# Nanobody design against a bacterial MaoC-like domain-containing protein

The target is a bacterial MaoC-like domain-containing protein.

Target sequence: MTKPVDFEAIQIGDFIPSFVRTTHFAEWNRYAAVNDEFIPIHMDDEAGRAAGNQSGAFGMGNLRLAYLVNMLRAWIGDGGEIRSLTVKYRAMNQKGDQLSCIGEITGKEIVNGSQLVHLKVDVVSQDGQSTTPGEATVALA

Starting nanobody, numbered sequentially along the chain: QVQLVESGGGLVQPGRSLRLSCAASGYTFSDHPMAWYRQAPGKQRELVASINNEEYIYYADSVKGRFTISRDNGKNTVYLQMNSLKPEDTAVYYCNVLGFDYWGQGTQVTVSS

Everything said here about structures and binding comes from computational prediction, not measurement.

## Trial 1: G99L

Assessing G99L suggests far poorer binding to the target. The binder's G99, in CDR3, only grazes target I102 and V124, and with leucine there the model cannot place the binder reliably. Those hydrophobic neighbours might seem to suit leucine, but the loop may lack room for it or need a backbone shape that it resists. The starting design remains the running best.

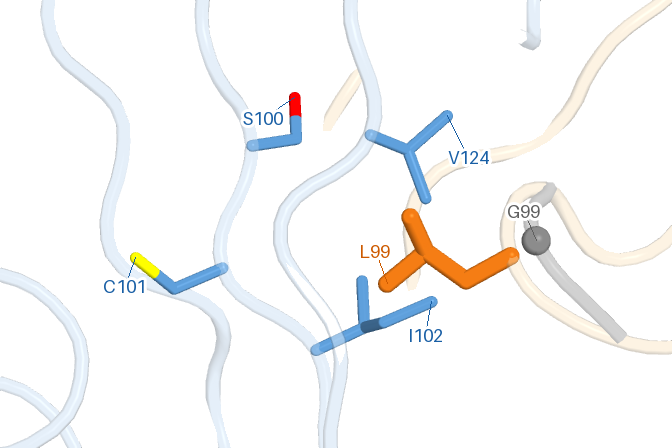
G99L laid onto the earlier design's pose near target S100, C101, I102 and V124, with the old side chain gray, the new one orange and the target's residues blue. The close-ups each come from a single predicted structure, whose polar contacts are dashed; the text follows the consensus of the predictions, so the two can differ.

## Trial 2: Y102F

When you put Y102F into the binder, predicted affinity falls sharply. The binder's Y102, in CDR3, rests against target F15 and hydrogen-bonds to target E104, while the variant has no dependable pose. Phenylalanine keeps the ring and lacks only the hydroxyl, which suggests that the bond to E104 matters. The mutation is dropped.

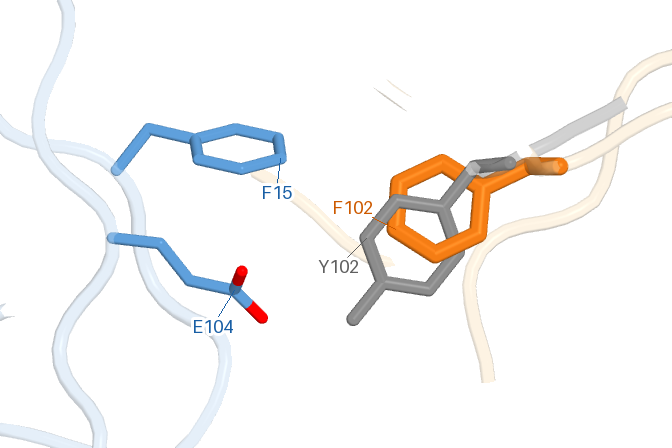
Y102F beside target F15 and E104.

## Trial 3: L98D

Per the model, binding after L98D moves far below the running best. The binder's L98, in CDR3, makes a hydrophobic contact with target V124; with aspartate, the binder's placement becomes uncertain. A short, charged side chain is costly to take out of water and probably cannot replace that contact. Leucine stays.

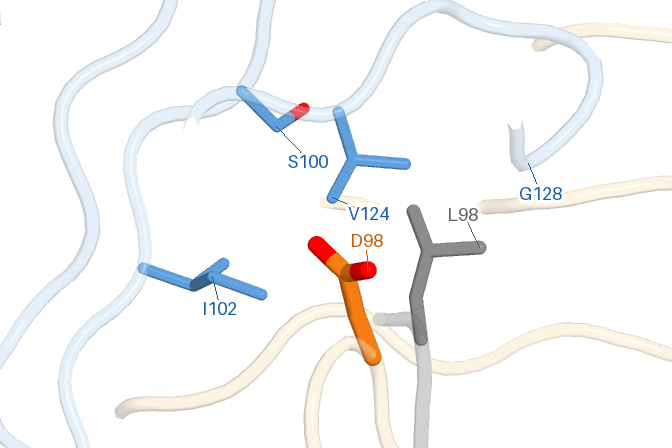
L98D laid onto the earlier design's pose near target S100, I102, V124 and G128.

## Trial 4: Y27F

Y27F in the binder is expected to lower affinity greatly. The binder's Y27, in CDR1, lies against target F15, and the variant yields no trustworthy pose. The contacts do not explain this, since phenylalanine could pack similarly and the tyrosine shows no hydrogen bond to the target. Y27 is retained.

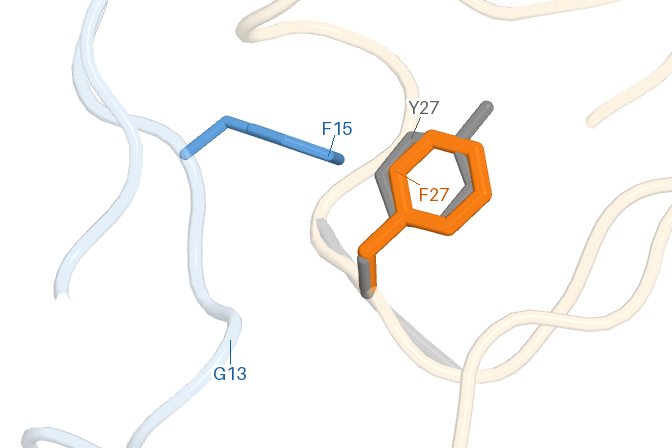
Y27F laid onto the earlier design's pose near target G13 and F15.

## Trial 5: H32M+P33T

Modelling H32M+P33T suggests much weaker binding. In the binder's CDR1, H32 touches target F15 and I102, and P33 also touches that isoleucine. After the double mutation, no pose is convincing. The pair removes both a polar ring and proline's backbone constraint, so it may unsettle the loop, but neither mutation can be blamed separately. The starting design is still the running best.

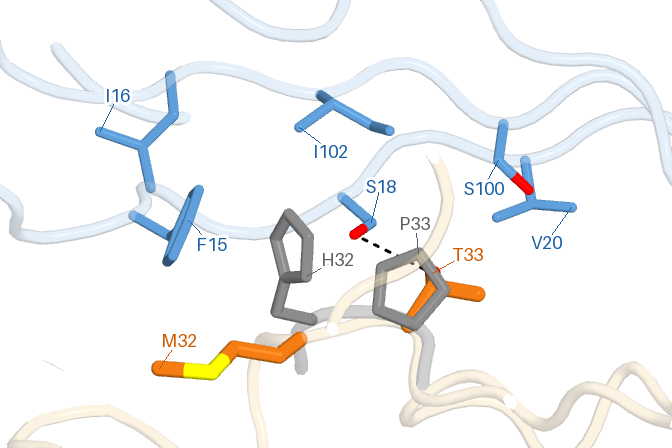
H32M+P33T with target F15, I16, S18, V20, S100 and I102.

## Trial 6: Y102W

With Y102W in the binder, computed affinity drops steeply. Tyrosine's contacts with target F15 and E104 give way to an uncertain pose. Tryptophan is aromatic and can donate a hydrogen bond, but it is bulkier and its donor sits elsewhere, so it probably cannot meet both residues as tyrosine does. It is not carried forward.

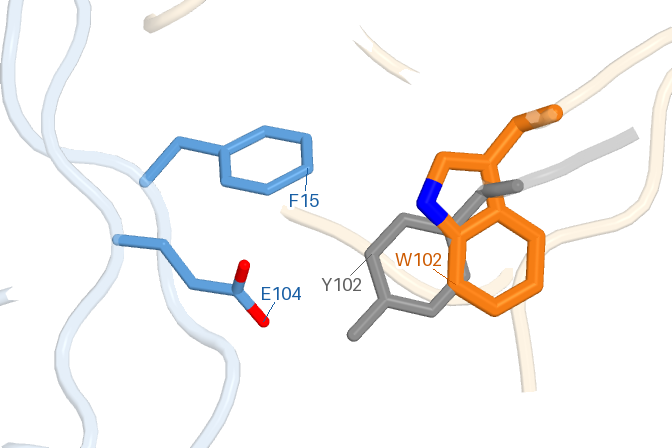
Y102W next to target F15 and E104.

## Trial 7: D31T

Per the model, binding after D31T moves upward relative to the running best. The binder's D31, in CDR1, sits against target P17 and forms a backbone-to-backbone hydrogen bond with target S18. Threonine keeps both interactions and adds hydrogen bonding from its backbone to S18. Nearby, binder T28 gains hydrogen bonds to target D14.

A neutral, β-branched residue may settle this loop against the target better than aspartate, particularly with the acidic D14 in the vicinity. The D31T design becomes the running best.

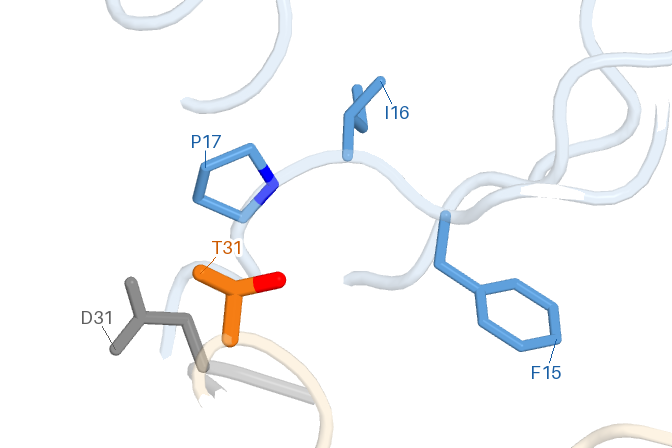
D31T alongside target F15, I16 and P17.

## Trial 8: Y102H

Y102H is expected to reduce affinity severely. Unlike tyrosine, which reaches target F15 and E104, histidine holds no lasting contact with the target. Binder F100 also loses its packing against target I102, G103 and K120. The smaller ring may be too short to reach the glutamate, loosening the neighbouring part of CDR3. The running best is unchanged.

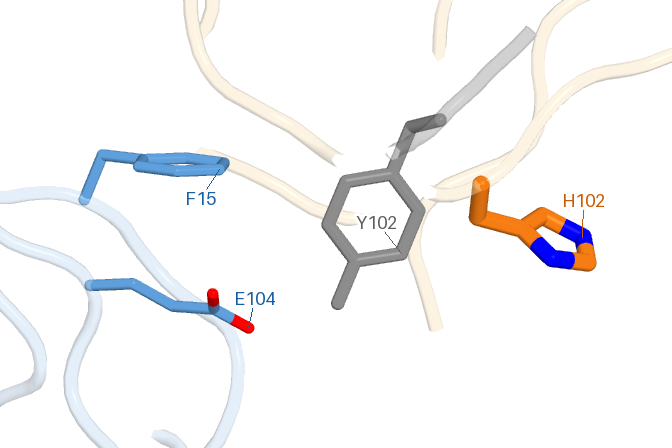
Y102H near target F15 and E104.

## Trial 9: Y58D

Evaluating Y58D suggests far poorer binding. The binder's position 58, in CDR2, touches target Q126 as either tyrosine or aspartate. Elsewhere, binder Y37 gains a hydrogen bond to the backbone of target D127, but binder V2 leaves target F15, binder F100 leaves target G103, and binder T28 loses its backbone bond to target D14.

Replacing a broad ring with a small acid near target D127 may cost packing and introduce repulsion, shifting the whole binder. Y58 stays.

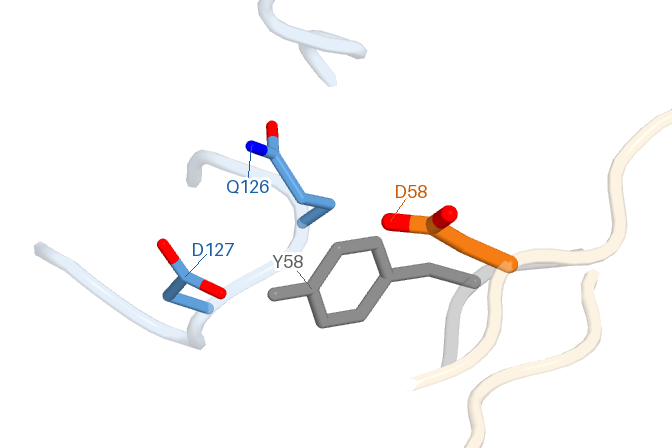
Y58D beside target Q126 and D127.

## Trial 10: Y102E

When you put Y102E into the binder, predicted affinity falls a long way, and the model finds no reliable pose. Glutamate has no ring to lay on target F15 and would bring a negative charge toward target E104. Together with the phenylalanine, tryptophan and histidine results, this suggests that the position needs tyrosine's particular combination of ring, reach and hydroxyl. The D31T design remains the running best.

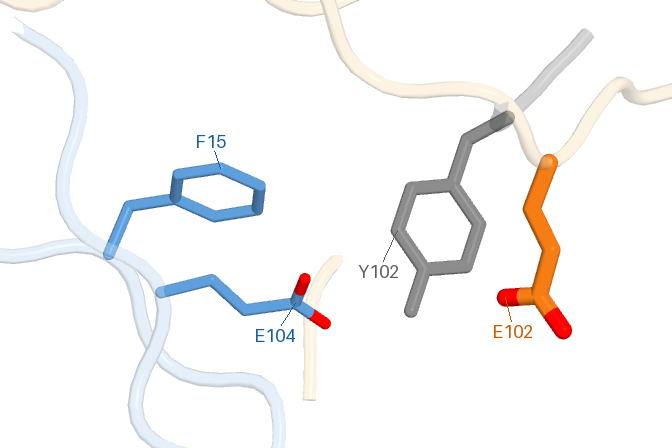
Y102E with target F15 and E104.

## Trial 11: T28K

Modelled binding after T28K moves downward relative to the running best. The binder's T28, in CDR1, hydrogen-bonds to target D14 through both backbone and side chain, whereas lysine makes no persistent target contact. Binder T31 gains a bond to the backbone of target F15, while binder V2 loses contact with that residue.

Lysine looks like a natural partner for aspartate, but no salt bridge appears, perhaps because the long, flexible chain favors the solvent. Threonine is kept.

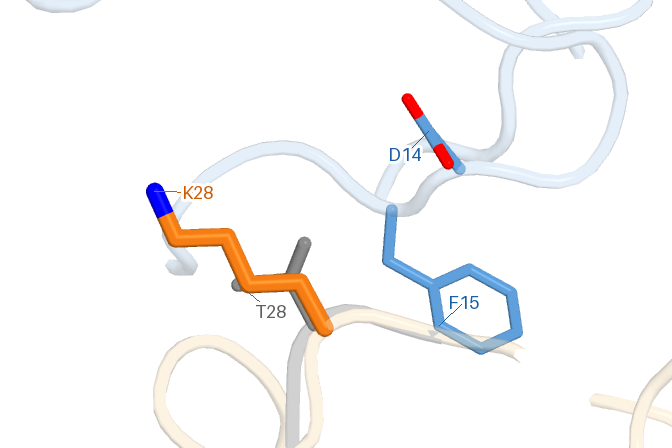
T28K near target D14 and F15.

## Trial 12: N52T

N52T in the binder is expected to leave affinity about the same. The binder's N52, in CDR2, hydrogen-bonds to target S18 and lies against target V20. Threonine keeps only the V20 contact. The hydrogen bond therefore seems dispensable, perhaps because water can satisfy the serine equally well. The mutation is not adopted.

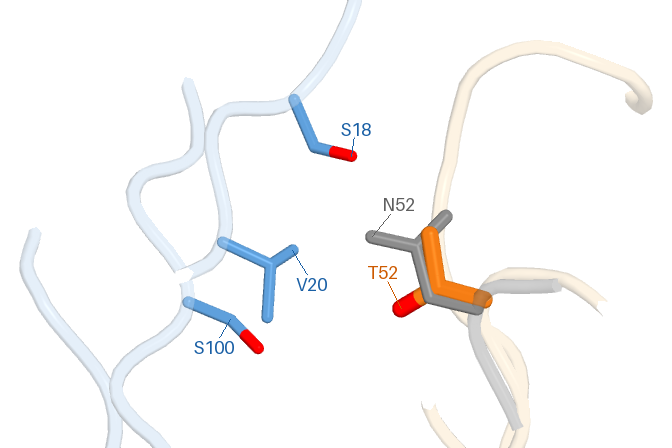
N52T beside target S18, V20 and S100.

## Trial 13: N52F

Modelling N52F suggests better binding to the target. Phenylalanine gives up asparagine's hydrogen bond to target S18 but packs against both S18 and V20, and binder H32 now hydrogen-bonds to that serine. The ring probably covers this patch more fully than asparagine or threonine can.

The predicted gain comes even though binder V2 loses contact with target F15 and binder T28 loses its bonds to target D14, so those interactions do not appear essential. D31T+N52F becomes the running best.

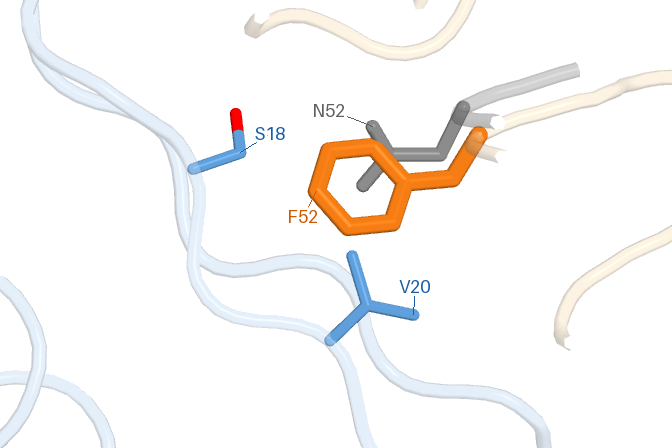
N52F with target S18 and V20.

## Trial 14: G99S

When you put G99S into the binder, predicted affinity roughly holds. Glycine lightly brushes target I102 and V124, and serine has no consistent target contact. Binder T28 regains its bonds to target D14, but binder F100 loses packing on target F15, I102 and E104, and binder D101 comes close to the like-charged E104.

These changes may offset one another. Set beside G99L, the result suggests that the position tolerates a small side chain but not a bulky one. Glycine is retained.

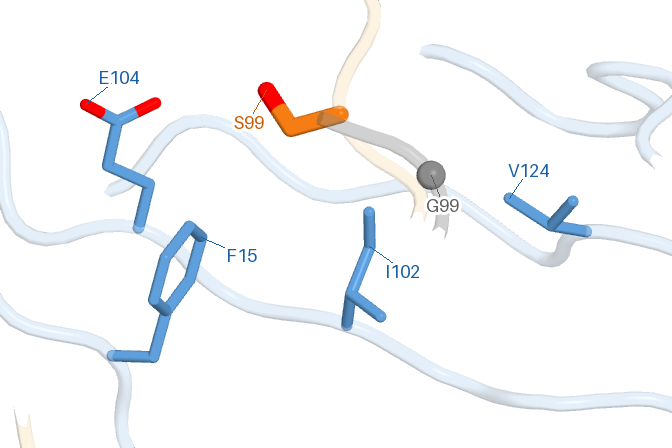
G99S near target F15, I102, E104 and V124.

## Trial 15: V97W

Per the model, binding after V97W moves far downward. The binder's position 97, in CDR3, contacts target F15 as either valine or tryptophan, so the contacts alone do not account for the drop. Several binder side chains already surround that phenylalanine, and a large indole may crowd them. D31T+N52F remains the running best.

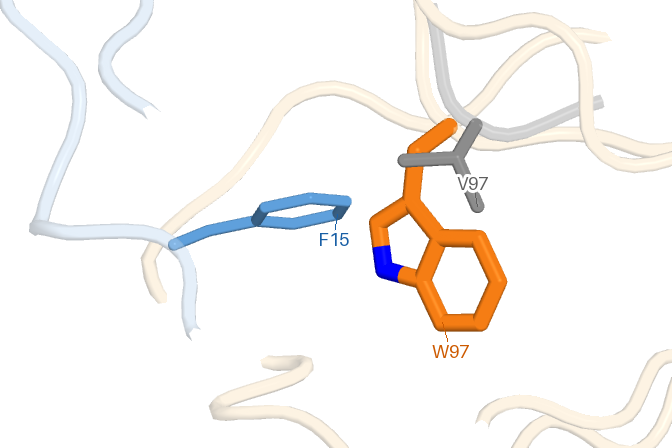
V97W beside target F15.

## Trial 16: H32Q+P33V

H32Q+P33V in the binder is expected to raise affinity. In CDR1, binder H32 touches target F15 and I102 and hydrogen-bonds to target S18. Glutamine gives up I102, keeps the other two interactions and adds a hydrogen bond to the backbone of target I16. Binder P33 by now rests against target S18, while valine only skims target S18, V20 and S100. Binder V2 returns to target F15.

Glutamine's flexible amide plausibly suits the exposed polar groups here, but the mutations come together, so the credit belongs to the pair. Both are carried forward.

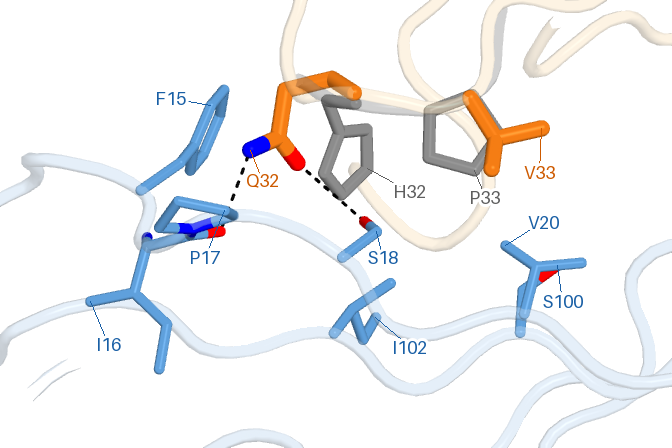
H32Q+P33V with target F15, I16, P17, S18, V20, S100 and I102.

## The overall best design

The best design carries D31T+H32Q+P33V+N52F. It is predicted to bind far better than the starting nanobody, and its interface is modelled with confidence.

Final sequence: QVQLVESGGGLVQPGRSLRLSCAASGYTFSTQVMAWYRQAPGKQRELVASIFNEEYIYYADSVKGRFTISRDNGKNTVYLQMNSLKPEDTAVYYCNVLGFDYWGQGTQVTVSS

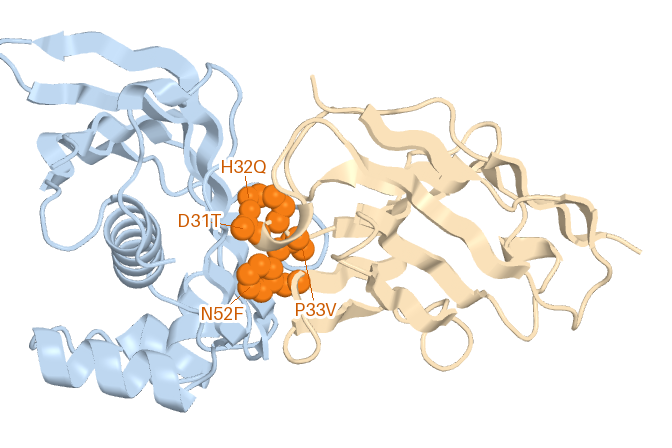
The whole final complex, with the target pale blue, the binder pale orange and the side chains that differ from the start as orange spheres.

## What this target wants from a binder

The predictions favor hydrophobic and aromatic packing around target F15, supplied by binder V2, Y27, V97, F100 and Y102, with Q32 also touching it. Binder position 102 does best as tyrosine, which also hydrogen-bonds to target E104. Binder F100 covers target I102, the hydrophobic L98 meets target V124, and position 99 should stay small.

Along target I16 to S18, the predictions favor neutral polar CDR1 residues: T31 for packing on P17 and backbone pairing, and Q32, tested together with V33, for hydrogen bonds. Further along, they favor aromatic CDR2 residues, with binder F52 over target S18 and V20, and Y58 against target Q126. Binder Y56, at target V20, R21 and Q98, and framework L47, at target D127, complete the interface but are untested.

In the binder, the predictions argue against acids at 58, 98 and 102, bulk at 97 and 99, lysine at 28, the H32M+P33T pair, and even the conservative swap of tyrosine for phenylalanine at 27 or 102.